# Shaping a nanobody against an EthD domain-containing protein

Our target is an EthD domain-containing protein from Hypocreales.

Target sequence: MSYVVTVLYPHREGATFDHKYYLDKHMPLVDRHWKPAGLQKWEIVDFDFSADGKAPQFSVAAVLTWKDEESSKAALAGPGGAEIVGDIVKFSSEQPIIIAGRLAATG

Starting nanobody: QVQLQESGGGLVQPGGSLRLSCAASGSISGFFSMGWYRQAPGKQRELVAAIILGFFEYYADSVKGRFTISRDNAKNTVYLQMNSLKPEDTAVYYCTALTFKAGDEYWGQGTQVTVSS

This is the structural model for those sequences.
């Protein structure tokens, strides 16, 4: 059963996010380590607005779809995870919030 | 900078138990992961168990059902309870930690576990 890990970068006054580095350097690093380990796809969302008219609580989300929960846990715990997490400082001033769960349905 | 100190290794008979401890020099509540690797002579290091994001537990297939990882945030300590030990569990066990800062990956000096009659 597919497992989804969602990485949310907070939107804060003064926060920075380097989109060019993220797409040109960080995501290829993710591909190199995690695609062979069971990552099936990634999707990046740049949030534009919140329905309440305020700035979105998050600026960027990465939605990572994995083959299964065990593959995601092994990849996050392994040396690829260390390199990928260590790279975050190069593009984000903010520590991400990470949530994960089973893919419950698709339409 | 974080320092990790392992303890609890030793000599134990097959079928016995040991509990490894890893004390961190600072708060562990913000760590991305903490865990244990082991390395037997002539072999590559292998990941044994980890706590990811403070709650996600990973175990290598070779230790599932026998080893349990846990943490105590108040003591900044992670534990590895090793039950039903086998000779093939003989290795140096290293505590590791990864934070969200600047590629921070920390390793302890290791503690020897020997399972032998």
């Amino acid at each position: 059963m597919s497992y989804v890990v969602t990485v949310l970068y907070p939107h804060r006054e003064g926060a920075t996010f380097d989109h060019k580095y993220y797409l040109d350097k960080h995501m290829p690093l993710v591909d190199r380590h995690w695609k062979p380990a069971g990552l099936q796809k990634w999707e990046i969302v740049d949030f534009d607005f919140s329905a309440d008219g305020k700035a979105p609580q998050f600026s960027v989300a990465a939605v990572l779809t994995w083959k299964d929960e065990e593959s995601s846990k092994a990849a996050l715990a392994g040396p690829g995870g260390a390199e990928i997490v260590g790279d975050i400082v190069k593009f984000s001033s903010e520590q991400p919030i990470i949530i994960a769960g089973r893919l419950a349905a698709t339409g | 900078q974080v320092q990790l100190q392992e303890s609890g290794g030793g000599l134990v008979q097959p079928g016995g138990s040991l509990r490894l401890s890893c004390a961190a020099s600072g708060s562990i509540s913000g760590f991305f992961s903490m865990g244990w690797y082991r390395q037997a002579p002539g072999k590559q290091r292998e990941l044994v168990a980890a706590i990811i994001l403070g709650f996600f537990e990973y175990y290598a297939d070779s230790v599932k059902g026998r080893f349990t990882i846990s943490r105590d945030n108040a003591k900044n300590t992670v534990y590895l309870q090793m039950n039903s030990l086998k000779p093939e569990d003989t290795a140096v066990y290293y505590c590791t930690a990864l934070t969200f800062k600047a590629g921070d990956e920390y390793w302890g000096q290791g503690t020897q576990v020997t399972v032998s009659s």

Every structure and outcome we discuss is a computer model's prediction about the interface, and none is a measurement.

## 1. E105I

We begin in the nanobody's CDR3 with E105I, numbering each chain sequentially, and the calculation favors it. Glu105 has no stable partner on the target, whereas Ile105 rests against Ala82 in a target helix. An alanine methyl group offers little to a carboxylate, so a nonpolar neighbor is plausibly the better match. We carry Ile105 into the working design, the best so far and the reference for each new step.

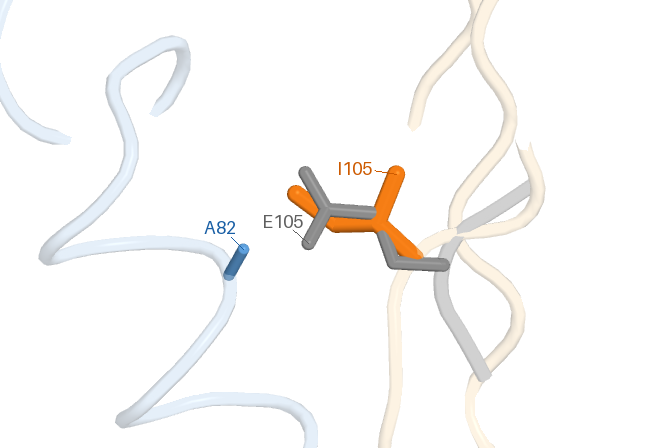
E105I beside target Ala82, with the old side chain in gray, the new one in orange and the target in blue. Dashes in these pictures mark polar contacts in a single prediction; the description keeps to bonds found in a majority of the models.

## 2. F32R

In CDR1, F32R is predicted to impair binding severely. Phe32 lies against target Leu76, Val85 and Ile98, a hydrophobic patch where helices meet a strand. With arginine, the model cannot place the nanobody reliably, so we have no new contacts to read. We can infer that a flexible, charged side chain is a poor replacement for a ring on this greasy surface. Phe32 stays.

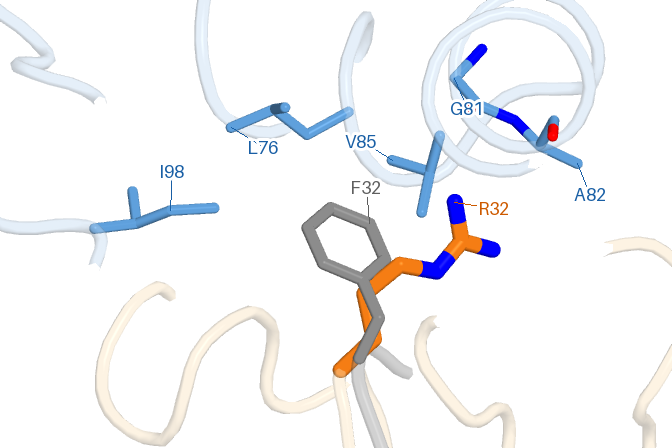
F32R with target Leu76, Ala82, Val85 and Ile98.

## 3. F56Y

Moving to CDR2, F56Y leaves predicted binding about where it was. Phe56 meets target Tyr3, Lys73 and Ala100. Tyrosine preserves that packing and adds a hydrogen bond to Tyr3. Why does the bond earn nothing? Perhaps it only repays the cost of taking the hydroxyl out of water. The working design is unchanged.

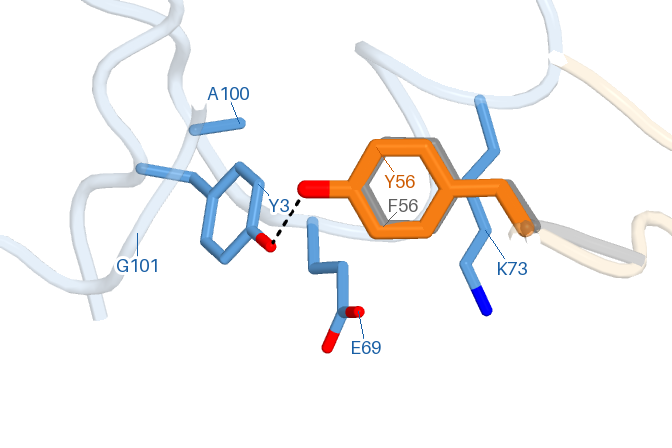
F56Y among target Tyr3, Glu69, Lys73 and Ala100.

## 4. F56W

At the same position, F56W is predicted to improve binding. Tryptophan stays in touch with target Tyr3 and Lys73, gives up Ala100, and reaches Glu69 and Leu76, forming a hydrogen bond to Glu69. Its indole offers both a broad nonpolar face and an NH donor, which seems to suit this mixed site. Packing and hydrogen bonding change together, so we cannot say which matters more. Trp56 joins the working design.

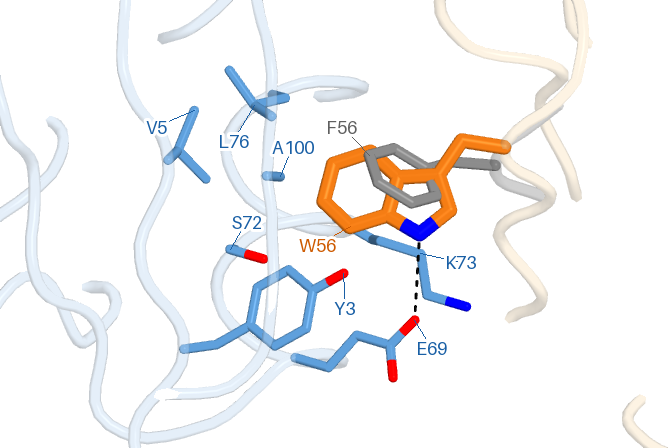
F56W surrounded by target Tyr3, Glu69, Lys73, Leu76 and Ala100.

## 5. W56A

Now take W56A, which the calculation strongly disfavors. Alanine retains contact with target Lys73 alone. The packing against Tyr3, Glu69 and Leu76 disappears, along with the hydrogen bond. Consider the series at this CDR2 position: alanine fares worst, phenylalanine and tyrosine are alike, and tryptophan leads. That order suggests a space that rewards being filled by a large aromatic group. We keep Trp56.

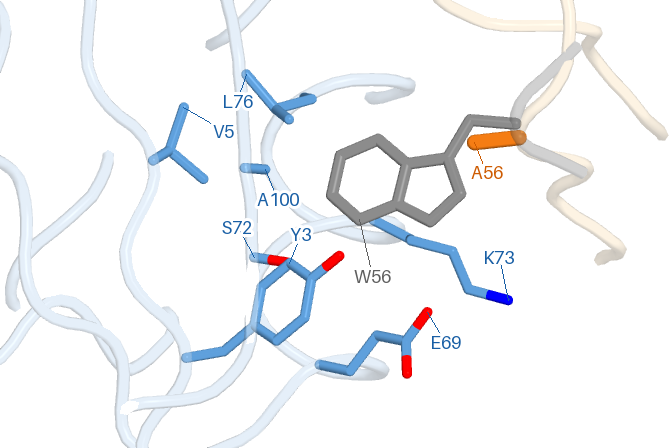
W56A with target Tyr3, Glu69, Lys73 and Leu76.

## 6. G103H

Back in CDR3, G103H makes no appreciable difference to the prediction. Gly103 only grazes target Ala82 and Gly86. Histidine forms a hydrogen bond to the Gly86 backbone, while elsewhere the nanobody's Tyr58 loses its packing against target Lys73. The gain and loss may cancel, or both may be minor. We stay with glycine.

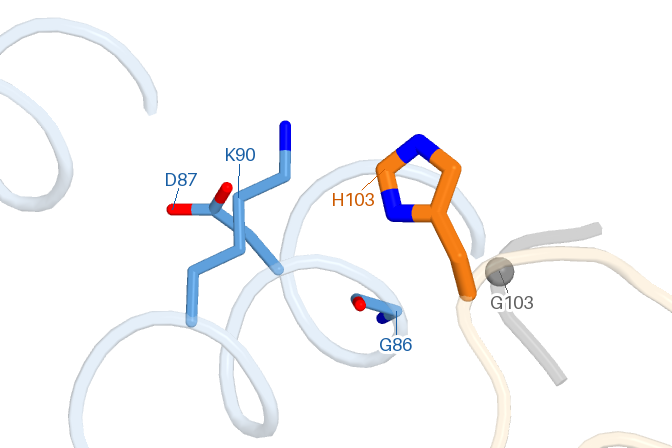
G103H near target Gly86, Asp87 and Lys90.

## 7. L98K

The CDR3 substitution L98K is disfavored by the calculation. The nanobody's Leu98 sits against target Ala82 and Val85. Lysine holds on to Ala82 and hydrogen-bonds to the backbone of target Ala77 and Gly78, but lets go of Val85. A likely reading is that these bonds do not pay for partly burying a charge among nonpolar residues. Lysine is not carried forward.

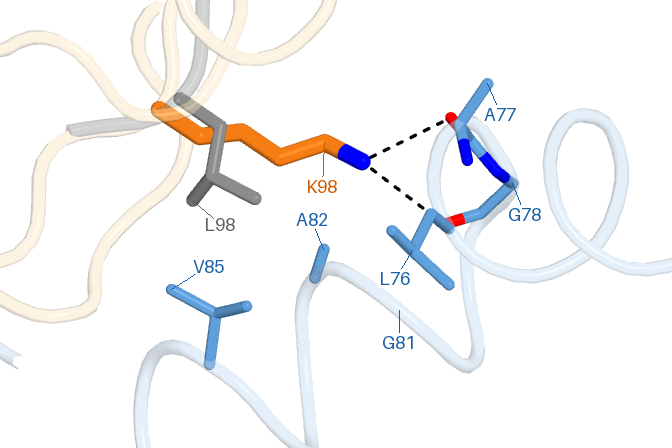
L98K with target Ala77, Gly78, Ala82 and Val85.

## 8. I52T

With I52T in CDR2, the model predicts impaired binding. Ile52 fits against target Lys73 and Ala77, while threonine manages only a light touch on Ala77. Remember that a lysine has a long hydrocarbon stem, which makes a useful packing surface. Threonine keeps isoleucine's branching but is shorter and more polar, and probably covers this face of the helix less well. Ile52 remains.

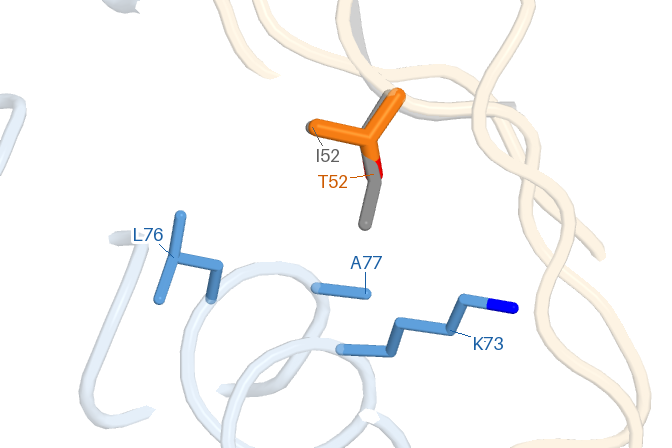
I52T beside target Lys73, Leu76 and Ala77.

## 9. T99G

T99G, in CDR3, is predicted to impair binding. Both threonine and glycine merely brush target Val85, so the direct contact tells us little. The change appears next door, where the nanobody's Leu98 stops packing against Val85. Glycine gives a backbone extra freedom, and it may loosen the loop that positions its neighbors. We retain Thr99.

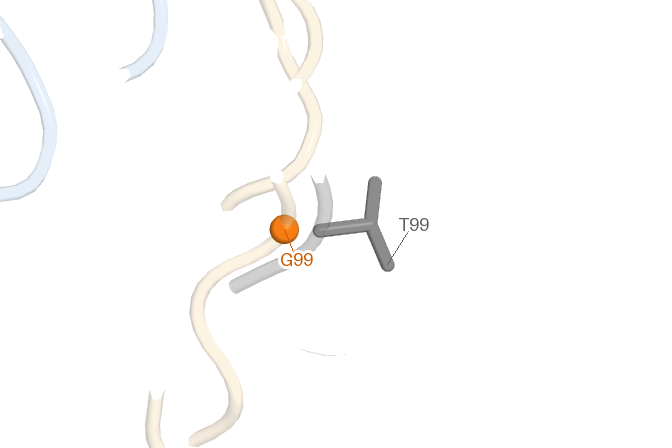
T99G, with no target residue close enough to be drawn.

## 10. T99S

The calculation is indifferent to T99S. Serine has the same glancing contact with target Val85 as threonine, and no neighboring contact is lost. Set beside the glycine result, this suggests that threonine's methyl group is dispensable, while having at least a small side chain helps CDR3 hold its shape. The working design keeps threonine.

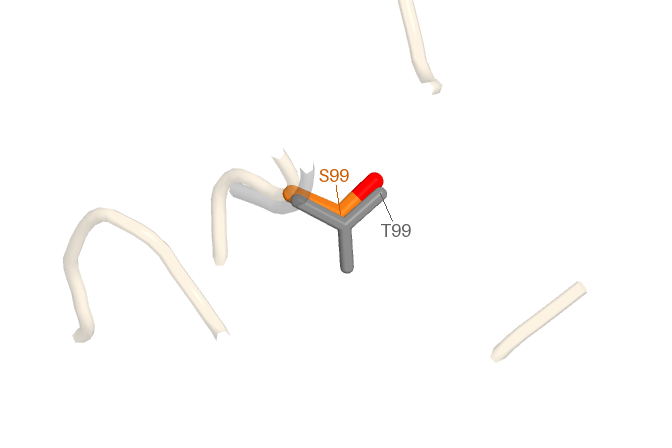
T99S, with no target residue near enough to appear.

## 11. Y58L

Returning to CDR2, we find Y58L disfavored by the calculation. Tyr58 covers target Lys73 and Ala74, and leucine reaches only Lys73. The effect also spreads through the nanobody: framework Leu47 comes away from target Ala77, Ile52 comes away from Lys73, and Glu57 loses its backbone hydrogen bond to that lysine. The tyrosine therefore seems to help seat this whole surface along the helix, and it stays.

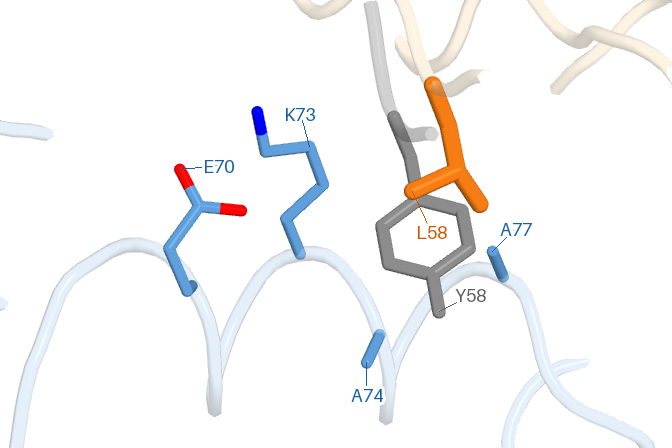
Y58L alongside target Glu70, Lys73, Ala74 and Ala77.

## 12. K101T

In CDR3, K101T is predicted to improve binding. Lys101 skims target Val89, and threonine makes similarly faint contact with Gly86 and Val89. Around it, the loop changes partners: the nanobody's Leu98 exchanges target Val85 for Ala77, and its Ile105 moves from target Ala82 to Pro79. A shorter, branched residue may let the loop settle differently, though these exchanges do not by themselves explain the gain. Thr101 enters the working design.

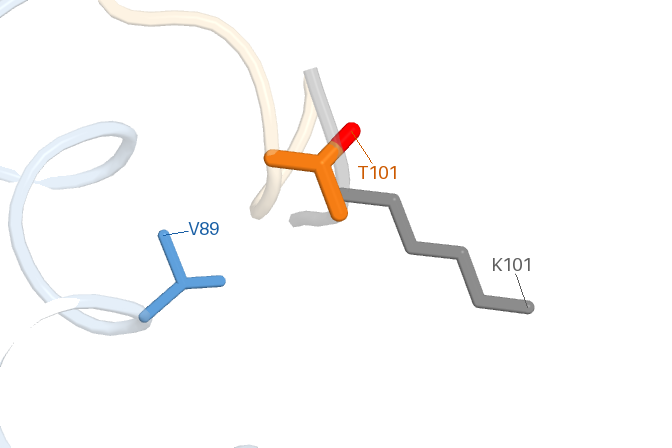
K101T near target Val89.

## 13. L98I

L98I, also in CDR3, is favored by the calculation. Leucine and isoleucine both lie against target Ala77 and Ala82, so the contacts leave the result unexplained. Moving the branch closer to the backbone may give a snugger fit or a steadier loop. Together with the lysine step, this points to a nonpolar site that is sensitive to shape. We adopt Ile98 in the nanobody.

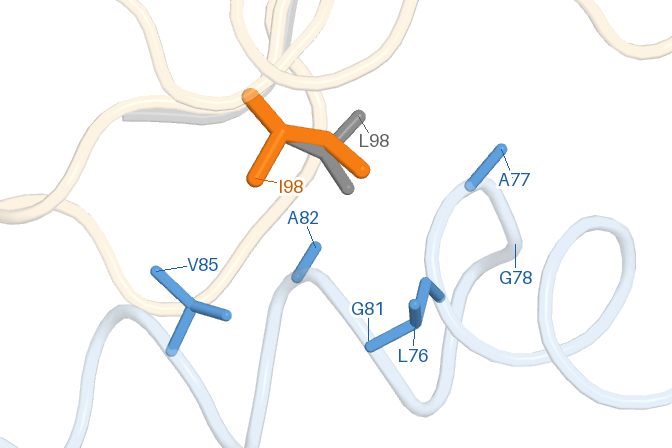
L98I among target Leu76, Ala77, Ala82 and Val85.

## 14. D104E

Predicted binding is essentially unchanged by D104E. This CDR3 residue is just within reach of target Ala82, whether it is aspartate or glutamate. The substitution preserves the negative charge and adds a methylene, and the extra length finds no new partner. We keep Asp104.

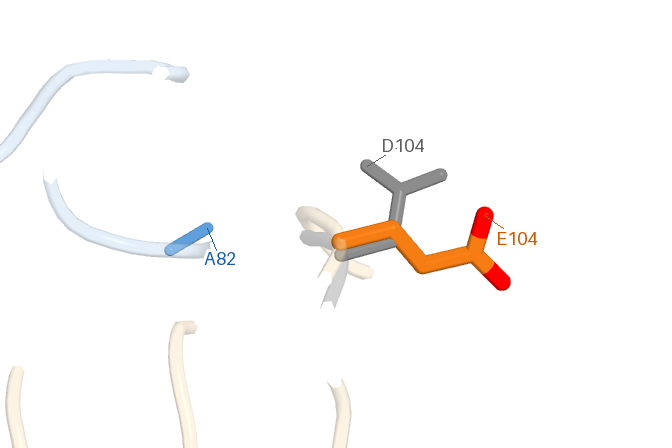
D104E near target Ala82.

## 15. G103P

One residue earlier, G103P comes out neutral in the calculation. Gly103 makes marginal contact with target Ala82, Glu83 and Gly86. Proline settles against Glu83, and the two backbones form a hydrogen bond, with proline necessarily the acceptor because it lacks an amide hydrogen. As with histidine here, added contact brings no predicted benefit. The position appears tolerant, and glycine stays.

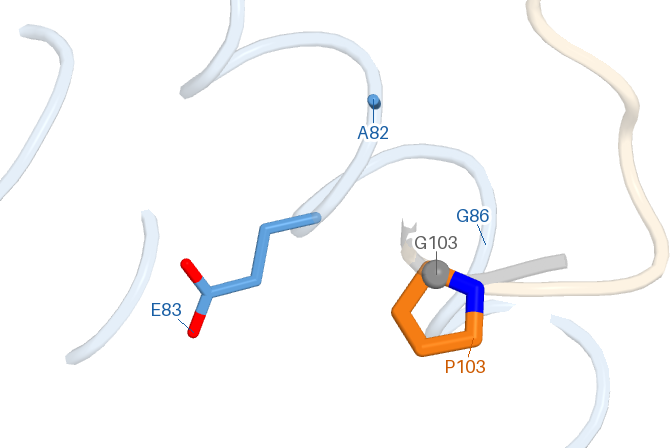
G103P with target Ala82, Glu83 and Gly86.

## 16. F32V

We revisit CDR1 with F32V, which is predicted to impair binding. Phenylalanine spans target Leu76, Val85 and Ile98, but valine reaches only Leu76. Nearby, the nanobody's Ile52 gains contact with Leu76 as Trp56 loses it. Arginine was far more damaging, so nonpolar character probably matters, but valine suggests that the side chain must also be large enough to bridge the patch. Phe32 is retained.

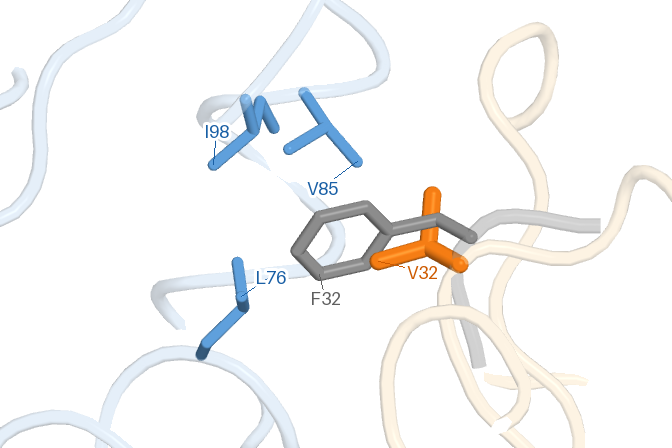
F32V facing target Leu76, Val85 and Ile98.

## 17. E57T

The calculation neither favors nor disfavors E57T in CDR2. Glu57 hydrogen-bonds to target Lys73 through its backbone, and threonine does the same. A main-chain interaction can survive a change in side-chain size and charge, which probably accounts for the tolerance. Glu57 stays in the working design.

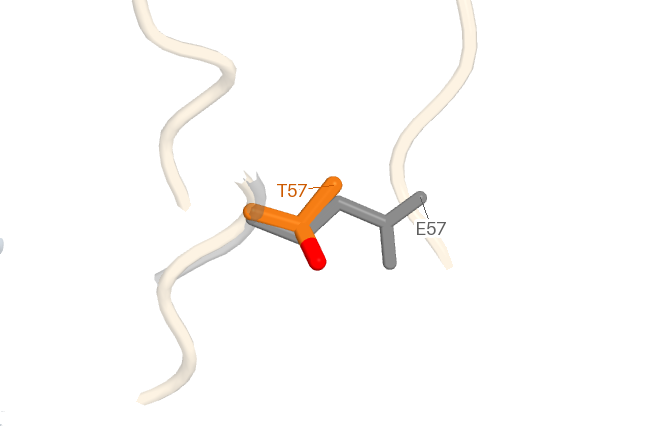
E57T, shown without target residues because none is close enough to draw.

## 18. G54N

G54N, also in CDR2, has no clear effect on predicted binding. Neither glycine nor asparagine makes lasting contact with the target. Asparagine can adopt some of the backbone shapes typical of glycine, which may be why the loop accepts it. We keep Gly54.

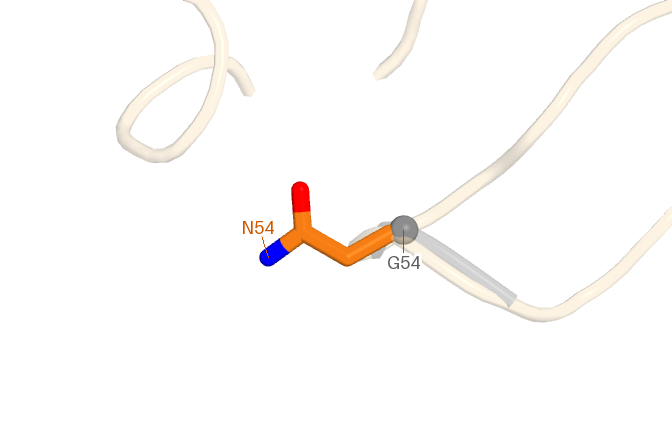
G54N, with no target residue within drawing distance.

## 19. Y59M

With Y59M in CDR2, the prediction holds steady. Tyrosine and methionine each have only a fringe contact with target Glu70, so the ring seems to contribute little to the interface. Compare its neighbor Tyr58, which lies along the helix and whose replacement is disfavored: adjacent tyrosines can have very different jobs. Tyr59 remains.

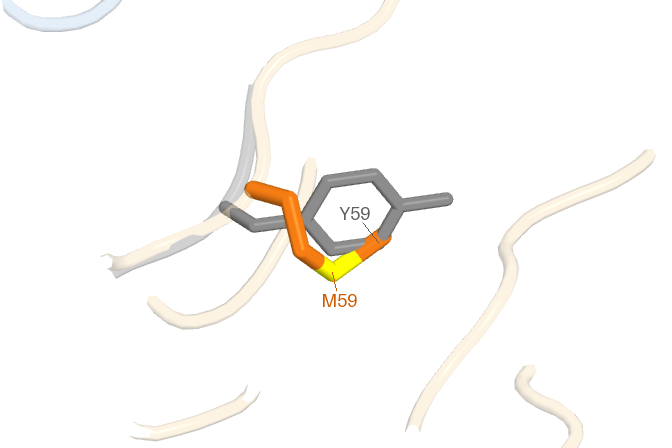
Y59M, with no target residue close enough to be shown.

## What this target wants from a binder

The best design overall carries F56W/L98I/K101T/E105I. It is predicted to bind far better than the starting nanobody, and the model is confident in its interface.

Final nanobody: QVQLQESGGGLVQPGGSLRLSCAASGSISGFFSMGWYRQAPGKQRELVAAIILGFWEYYADSVKGRFTISRDNAKNTVYLQMNSLKPEDTAVYYCTAITFTAGDIYWGQGTQVTVSS

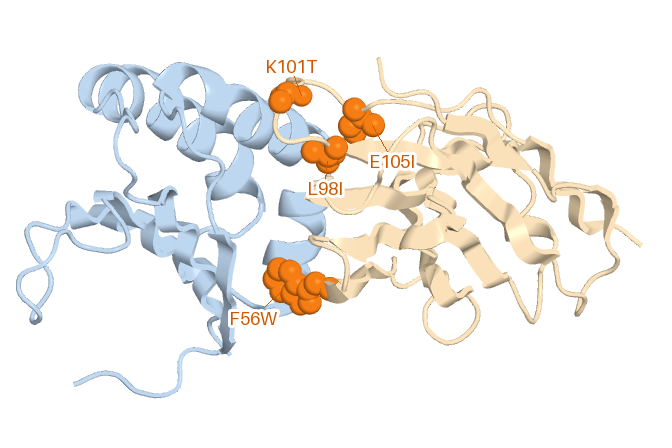
The final complex, with the target in pale blue, the nanobody in pale orange and the side chains of F56W/L98I/K101T/E105I as orange spheres.

The predictions favor large aromatic side chains at three nanobody positions. Phe32 bridges the hydrophobic patch of target Leu76, Val85 and Ile98. Trp56 fills the space by target Tyr3, Lys73 and Leu76 and hydrogen-bonds to Glu69. Tyr58 lies over target Lys73 and Ala74 and appears to support its neighbors' contacts.

Along the helices, they favor branched, nonpolar side chains: Ile52 against target Lys73 and Ala77, the nanobody's Ile98 against target Ala77 and Ala82, and Ile105 against target Pro79. Within CDR3, they prefer threonine to lysine at 101 and accept threonine or serine at 99, perhaps for reasons of loop shape.

Other contacts complete the modelled interface. The nanobody's Leu47 meets target Ala77, its Leu53 meets target Ile98, its Phe100 covers target Val85, Gln95 and Pro96, and its Lys64 forms a salt bridge with target Glu70. No step varies these residues, so their preferences remain open.

The predictions argue against a positive charge at nanobody position 32 or 98, smaller side chains at 32, 52, 56 or 58, and glycine at 99. They are indifferent to the substitutions tried at 54, 57, 59, 103 and 104, and a new hydrogen bond is no guarantee of a gain. What they favor most consistently is a well-fitted aromatic and aliphatic cover over the target's nonpolar surface.